The target is a DUF2442 domain-containing protein from Mesotoga, possibly just one domain of it: MIRIAQAVAAEGLKLKLTFENGVSGTVDFSELATSPLFGPLKNDEFFESVSIVRDGRALAWAEELEICADSLFLRITGKKAEDIFPKTKAAL
The starting binder is a 76-residue minibinder: NFNFDGLSSEEIFIKVLEIAVRKAAKSLGKKMSDKEVKELMLKYVDYFDDMFFKDYGNSLLFYLKAKEEIEKILSQ

Here is the predicted structure of the unmutated complex.
Amino acid sequence: MIRIAQAVAAEGLKLKLTFENGVSGTVDFSELATSPLFGPLKNDEFFESVSIVRDGRALAWAEELEICADSLFLRITGKKAEDIFPKTKAAL
Amino acid sequence: NFNFDGLSSEEIFIKVLEIAVRKAAKSLGKKMSDKEVKELMLKYVDYFDDMFFKDYGNSLLFYLKAKEEIEKILSQ
């Protein structure tokens, strides 16, 4: 499982992320912050309050403001979900 | 929110997608059997999987967008 080891807030609504497998990169949350749900991220103090939750499986600012580690990994690496996760059509 | 401890991103996606289908049907006053729900999910699973990860794998954001799309699908 992909797990976040470190998340550090930087200027301009960015997080510097390091994964347990050594992959690292920066994600810009400015676009997400324009959505109604994630609008509170525009407050710098709130943005900086991010935590690593579910044993590295997600980042969270609040219970409903959670982002999965896999989505962040895909963004940083440029990989597609199908390259990392087989689709589970049989579970349907 | 649901307890997602120990679940993969794909398992979370499937659970939230099913909820979105059932809630969309309920909001339109439509009854769907378990078979009909699964058939709809299978038909659109690739489209919604892409949406889930583009929405940062956030279950609430995905649920809201998926439910709206499914309401449109069911209203045709």
């Amino acid at each position: 499982m992909i797990r976040i080891a470190q998340a550090v807030a930087a200027e301009g609504l960015k997080l510097k992320l390091t994964f347990e497998n050594g992959v690292s990169g920066t994600v810009d949350f400015s676009e997400l912050a324009t959505s109604p749900l994630f609008g509170p991220l525009k407050n710098d103090e709130f943005f900086e309050s991010v935590s690593i939750v579910r044993d590295g499986r997600a980042l969270a600012w609040a219970e409903e403001l959670e982002i999965c580690a896999d989505s962040l990994f895909l963004r940083i690496t440029g990989k597609k979900a199908e390259d990392i996760f087989p689709k589970t059509k049989a579970a349907l | 929110n649901f307890n997602f401890d120990g679940l993969s991103s794909e398992e979370i996606f499937i659970k939230v997608l099913e909820i979105a289908v059932r809630k969309a049907a309920k909001s339109l006053g439509k009854k769907m059997s378990d078979k009909e729900v699964k058939e709809l999910m299978l038909k659109y699973v690739d489209y919604f999987d892409d949406m889930f990860f583009k929405d940062y794998g956030n279950s609430l954001l995905f649920y809201l967008k998926a439910k709206e799309e499914i309401e449109k699908i069911l209203s045709q």

Every structure and every verdict on binding below is a computed estimate, not a laboratory measurement.

## Step 1: L7E, E10A and K38D

Three mutations went into the starting design, the first parent. Leu7, in a loop, had no steady contact with the target. Glu10, on helix 1, packed against target Phe85, and Lys38, on helix 2, lay against target Leu92.

According to the structural model, the trio decreases binding to the target, and by a wide margin. The parent stayed as it was. The variant's pose was too uncertain to read new contacts from. Ala10 is much smaller than Glu and may have covered Phe85 poorly, but three simultaneous changes can't be told apart.

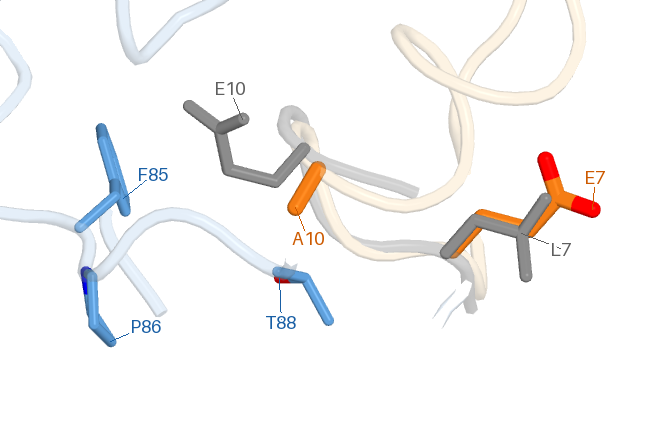
E10A and L7E near target Phe85, Pro86 and Thr88, with the old side chains gray, the new ones orange, the target's residues blue, and the variant laid onto the earlier design's pose. Each close-up shows one of several predicted models, with close polar atoms joined by dashes; the text follows the consensus of the predictions, so the two can differ.

## Step 2: N1R, F53I and L61S

Asn1 sat at the start of the chain, just grazing target Glu64. Phe53, on helix 2, was far busier, packing against target Cys68, Asp70, Ser71, Leu74, Ala81 and Phe85. Leu61, on helix 3, lightly touched target Leu32, Leu37 and Phe38.

N1R, F53I and L61S together yield a binder that, compared to the parent, is predicted to grip the target less firmly. The drop was clear, and the mutations were dropped. Again the modelled pose was unreliable. One plausible contributor is Ser61, whose polar side chain is a weaker match for those greasy target residues.

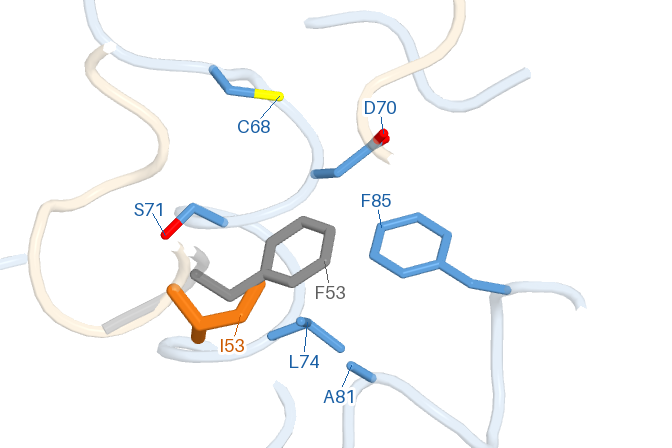
F53I beside target Cys68, Asp70, Ser71, Leu74, Ala81 and Phe85.

## Step 3: D55S and Y56W

Asp55, at the end of helix 2, made no steady contact. Its loop neighbor Tyr56 packed against target Phe29, Leu32, Ile67 and Arg75. Tyr56 also paired backbone to backbone with target Cys68, and its backbone hydrogen-bonded to target Ser71.

The double variant is thought to leave this binder much better able to bind the target, so both mutations were carried forward into a new parent. Trp56 kept the packing and the Cys68 pairing, and added target Val27 and Leu72. Its hydrogen bond to Ser71 went, but Phe53's backbone gained one there. Ser55 only grazed target Arg75. The likely reason is Trp's larger aromatic surface, though the two mutations weren't tested apart.

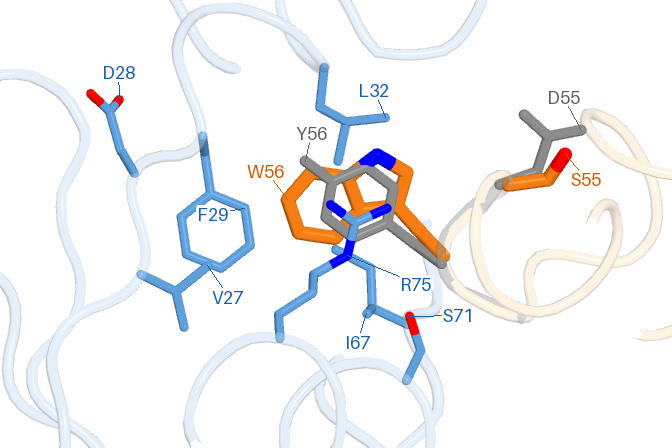
Y56W and D55S near target Val27, Asp28, Phe29, Leu32, Ile67, Ser71 and Arg75.

## Step 4: S9E and L61E

Ser9, on helix 1, packed against target Asp70 and hydrogen-bonded to it. Leu61 still lightly touched target Leu32, Leu37 and Phe38.

Annotation for S9E with L61E: strongly affinity-reducing, as predicted. The parent was kept. Glu9 packed on target Cys68 and Asp70 but lost the hydrogen bond, while Glu61 only brushed target Ser35 and Leu37. Nearby, Phe53 lost its contacts with target Ser71 and Ala81. Repulsion between Glu9 and Asp70, both negatively charged, probably hurt.

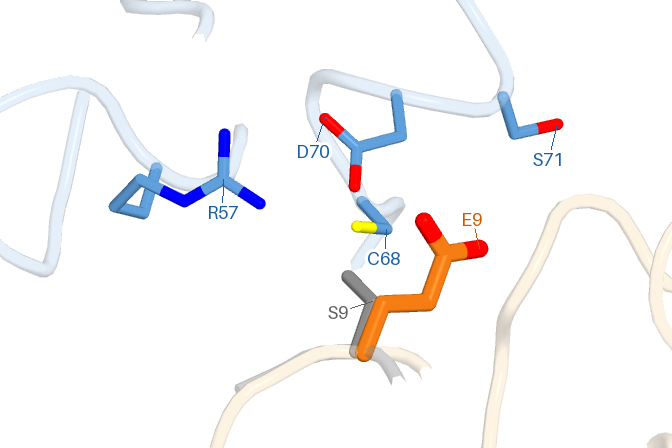
S9E near target Arg57, Cys68, Asp70 and Ser71.

## Step 5: L42S and G57D

Leu42, on helix 2, packed against target Leu92. Gly57, in the loop after Trp56, grazed target Cys68 and Ser71.

This variant's predicted binding to the target badly underperforms the parent, which remained in place. Ser42 barely reached Leu92. Asp57 packed on Ser71, but Phe53 lost both its packing and its backbone hydrogen bond there. A new salt bridge between the binder's Asp49 and target Lys89 evidently didn't compensate. Small, polar Ser is probably a poor stand-in for Leu against Leu92, though G57D may share the blame.

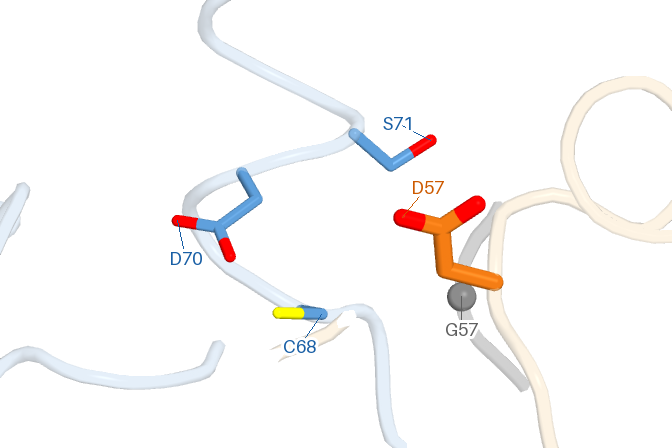
G57D near target Cys68, Asp70 and Ser71.

## Step 6: S9N, E10M and L60R

Ser9 was still bonded to target Asp70, and Glu10 now packed against target Thr88. Leu60, on helix 3, rested on target Leu37 and Glu64.

Following S9N, E10M and L60R, this binder is expected to bind the target much less tightly. None of the three was kept. With no dependable pose, the new contacts are unknown. Charged Arg60 may suit greasy Leu37 badly, but the loss can't be assigned to one mutation.

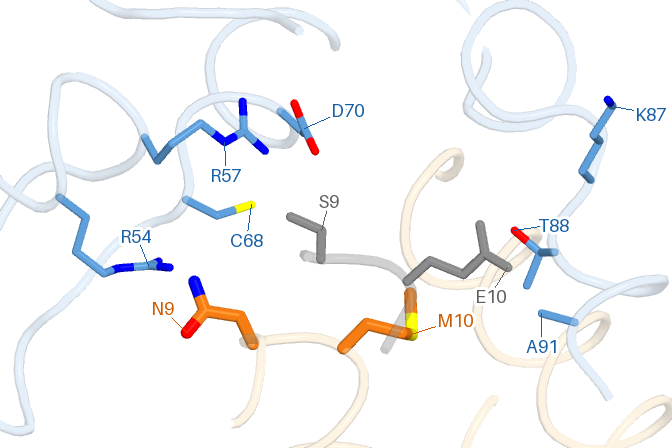
S9N and E10M near target Arg54, Arg57, Cys68, Asp70, Lys87, Thr88 and Ala91, with the variant laid onto the earlier design's pose.

## Step 7: K54Y and W56R

Lys54, near the end of helix 2, contributed a backbone hydrogen bond to target Arg75. Trp56 filled its patch of target Val27, Phe29, Leu32, Ile67, Leu72 and Arg75.

According to the structural model, K54Y plus W56R sharply decreases binding to the target. The parent was unchanged. The binder settled into a different pose, with neither new residue in steady contact with the target. Arg56 would bring positive charge to a mostly greasy patch that already holds Arg75, a likely reason for the shift.

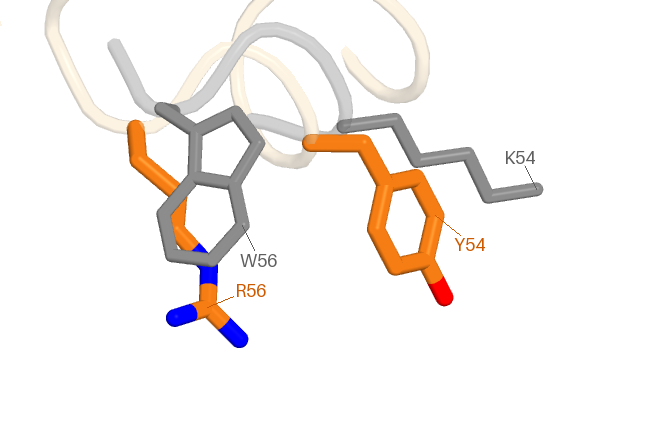
W56R and K54Y, with the old binder laid onto the new pose and no target residue close enough to draw.

## Step 8: N1P, D49R and F53L

Asn1 grazed target Glu64, and Asp49, on helix 2, grazed target Ala81 and Thr88. Phe53 packed against target Asp70, Ser71, Leu74, Ala81 and Phe85, with its backbone hydrogen-bonded to Ser71.

N1P, D49R and F53L yield a binder that, compared to the parent, is predicted to grip the target far more firmly. All three were carried forward. Arg49 packed on target Ala81, Glu82 and Phe85, and its side chain hydrogen-bonded to Phe85's backbone. Leu53 kept its predecessor's contacts and added target Ile84. Pro1 touched nothing steadily. Swapping Asp for a positive Arg beside Glu82 probably helped, but F53L could also have contributed.

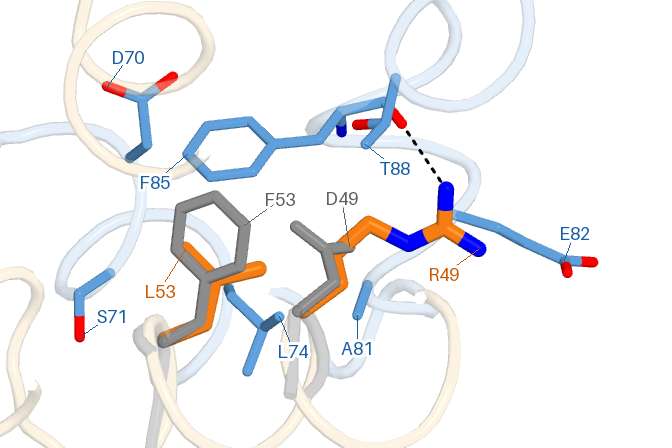
F53L and D49R near target Asp70, Ser71, Leu74, Ala81, Glu82, Phe85 and Thr88.

## Step 9: R49T and L53N

Both mutations fell on residues introduced in the previous step: Arg49, against target Ala81, Glu82 and Phe85, and Leu53, among target Asp70, Ser71, Leu74, Ala81, Ile84 and Phe85.

The R49T, L53N variant is thought to leave this binder far less able to bind the target. The parent kept Arg49 and Leu53. Thr49 held only Ala81, and Asn53 packed only on Leu74, its backbone bonding to target Arg75 instead of Ser71. Polar Asn is probably ill-suited to a pocket lined with Leu74, Ala81 and Ile84, though losing Arg49 may matter as much.

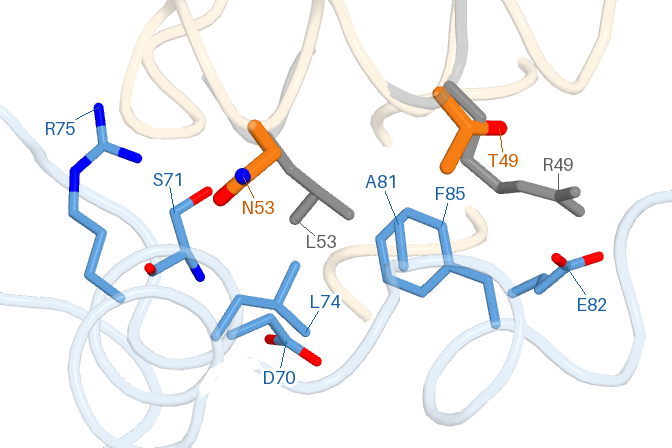
L53N and R49T near target Asp70, Ser71, Leu74, Arg75, Ala81, Glu82 and Phe85.

## Step 10: I14L, L53V and L61I

These mutations exchanged one greasy residue for another. Ile14, on helix 1, packed on target Thr88. Leu53 sat in its pocket, and Leu61 grazed target Leu32 and Leu37.

Annotation for I14L, L53V and L61I combined: strongly affinity-reducing, by prediction. The parent stood. Leu14 moved to target Leu92, and Ile61 packed on target Leu37 and Phe38. Val53 kept packing only on Leu74, and Glu10 lost its contacts with target Lys87. Val's shorter side chain may simply fill the pocket less well.

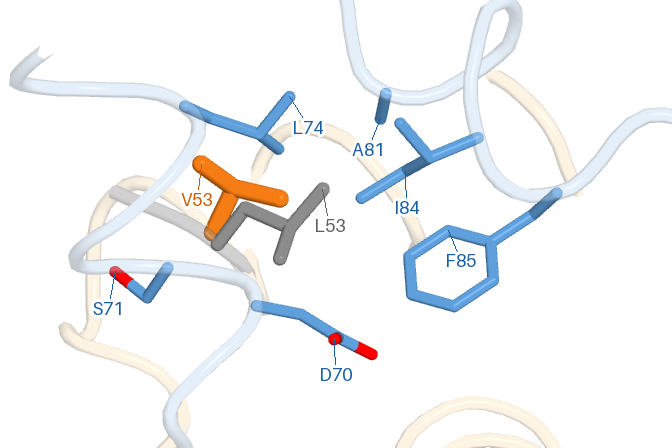
L53V near target Asp70, Ser71, Leu74, Ala81, Ile84 and Phe85.

## Step 11: S8T, E10D and K54D

Ser8 grazed target Met1. In this parent, Glu10 packed on target Phe85 and Lys87 and hydrogen-bonded to Thr88 and to the backbones of Lys87 and Thr88. Lys54 offered its backbone bond to target Arg75.

The variant's predicted binding to the target falls far short of the parent's, and nothing was carried forward. Thr8 packed on Met1, and Asp54 kept the backbone bond. Asp10, however, held only Phe85. Asp has Glu's charge on a shorter side chain, so lost reach is a fair guess.

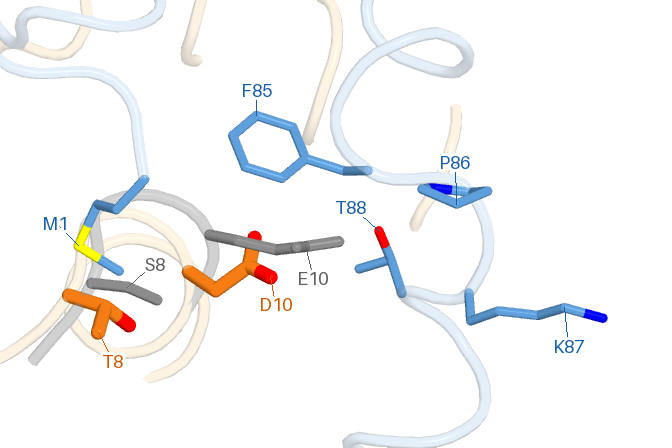
E10D and S8T near target Met1, Phe85, Pro86, Lys87 and Thr88.

## Step 12: D46Q, F52Y and L53Y

All three sites lie on helix 2. Asp46 formed a salt bridge with target Lys89, Phe52 packed on target Phe85, and Leu53 filled its usual pocket.

Following these mutations, this binder is predicted to bind the target less tightly, a clear loss. The parent remained. Gln46 only grazed target Glu82, and Tyr52 had no steady contact. Tyr53 stayed in the pocket but lost Asp70 and Ile84, while gaining Cys68. Tyr52's added polar group may have suited Phe85 poorly, but the cause remains unresolved.

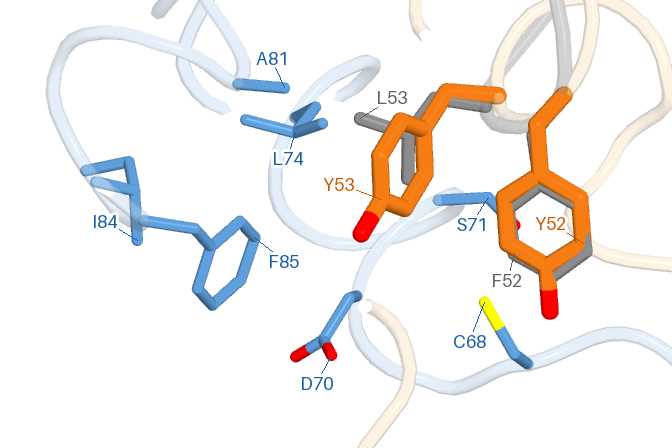
L53Y and F52Y near target Cys68, Asp70, Ser71, Leu74, Ala81, Ile84 and Phe85.

## Step 13: E10D and D50S

E10D returned with a different companion. Glu10 had its full set of contacts with target Phe85, Lys87 and Thr88, whereas Asp50, on helix 2, merely grazed target Ala81.

According to the structural model, this pair greatly decreases binding to the target, so the parent held. Asp10 kept Phe85 and a hydrogen bond to Thr88 but lost Lys87. Ser50 touched nothing steadily. Since Asp50 did so little, the shorter acid at position 10 is the likelier culprit, though not a proven one.

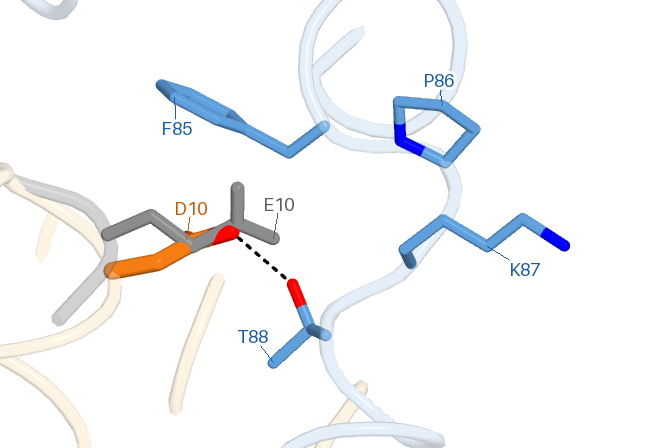
E10D near target Phe85, Pro86, Lys87 and Thr88.

## Step 14: E10Q and W56F

Glu10 again gave up its acid, this time for a neutral side chain of similar size. Trp56, packed across target Val27, Phe29, Leu32, Ile67, Leu72 and Arg75, became a smaller aromatic.

E10Q with W56F yields a binder that, compared to the parent, is predicted to grip the target much less firmly. Neither was adopted. Gln10 kept Phe85 and a bond to Thr88 but lost Lys87. Phe56 lost only Val27 from its packing and even gained a backbone bond to Ser71. Losing negative charge near Lys87 may explain part of the drop.

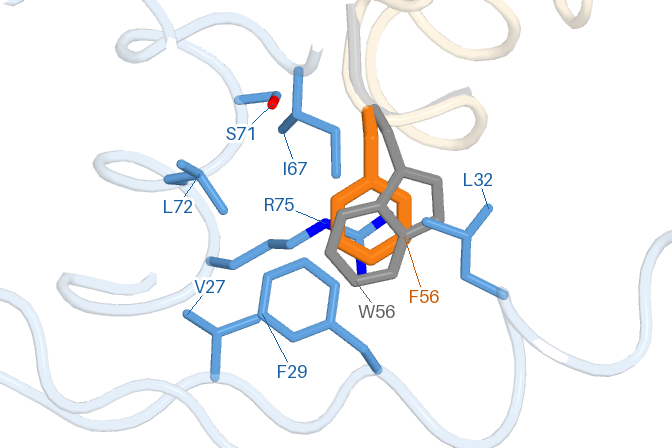
W56F near target Val27, Phe29, Leu32, Ile67, Ser71, Leu72 and Arg75.

## Step 15: E10P, V45L and L60M

Glu10 was changed once more. Val45, on helix 2, packed on target Thr88, Lys89 and Leu92, and Leu60 on target Leu37.

The triple variant is thought to leave this binder far less able to bind the target. The parent was retained. No trustworthy pose emerged, so the new contacts are unknown. Pro can't supply Glu's charge or side-chain hydrogen bonds, a probable part of the loss.

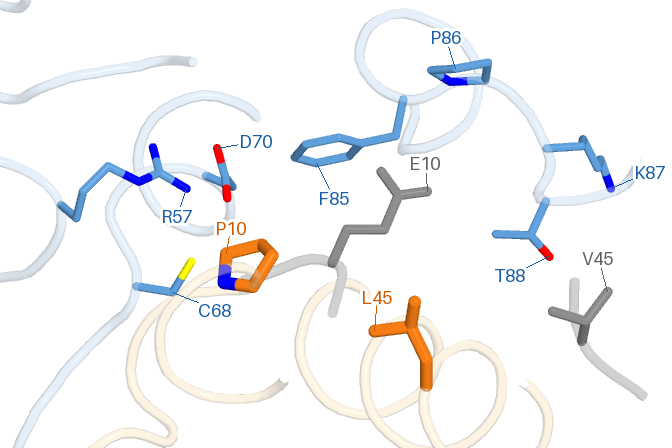
E10P and V45L near target Arg57, Cys68, Asp70, Phe85, Pro86, Lys87 and Thr88.

## Step 16: D46Y and L61M

Asp46 held its salt bridge with target Lys89, and Leu61 grazed target Leu32 and Leu37.

Annotation for D46Y with L61M: affinity-neutral, as predicted. The parent was left unchanged. Tyr46 gave up the salt bridge but packed on target Thr88 and Lys89, and Met61 packed on target Phe38. This new packing may have offset the lost charge pairing.

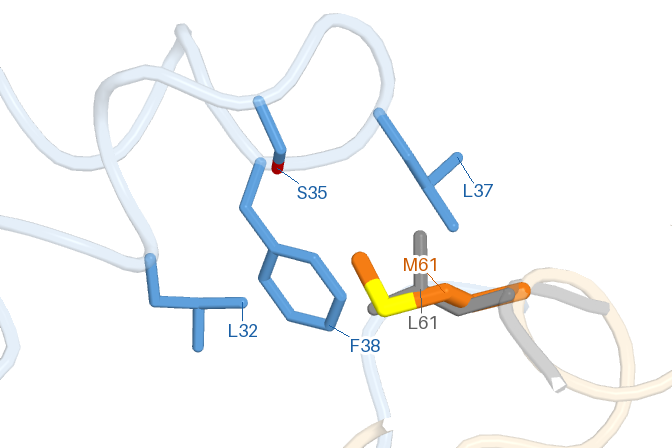
L61M near target Leu32, Ser35, Leu37 and Phe38.

## What this target wants from a binder

The overall best was the design from step 8, carrying N1P, D49R, F53L, D55S and Y56W. It is predicted to bind far better than the starting design, with a confidently modelled interface: PFNFDGLSSEEIFIKVLEIAVRKAAKSLGKKMSDKEVKELMLKYVDYFRDMFLKSWGNSLLFYLKAKEEIEKILSQ

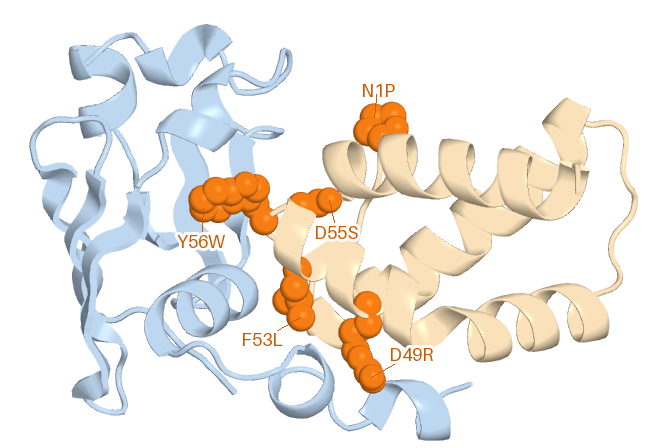
The whole final complex, with the target pale blue, the binder pale orange, and the side chains that differ from the start shown as orange spheres.

The predictions favor a large aromatic at position 56, with Trp ahead of Tyr, against the target's greasy patch around Phe29, Leu32 and Ile67. Arg there fared badly, and Phe was in a losing pair. At 53 they favor Leu, which fits among Leu74, Ala81, Ile84 and Phe85; combinations with Ile, Val, Asn or Tyr all lost.

Charge matters at the edges. Arg49 suits the area around Glu82 and Phe85, and Glu10 suits Lys87 and Thr88. Every replacement tried at 10 came in a losing combination, including the shorter Asp twice. Ser9 looks best left small and uncharged beside Asp70.

Greasy side chains at 42, 45 and 60 remain the safer choice near Leu92 and Leu37. Position 61 seems to tolerate Met but not, on present evidence, Ser or Glu. Position 46 accepted Tyr in place of Asp. Most of these mutations were tested in groups, so these are leanings to test one at a time, not rules.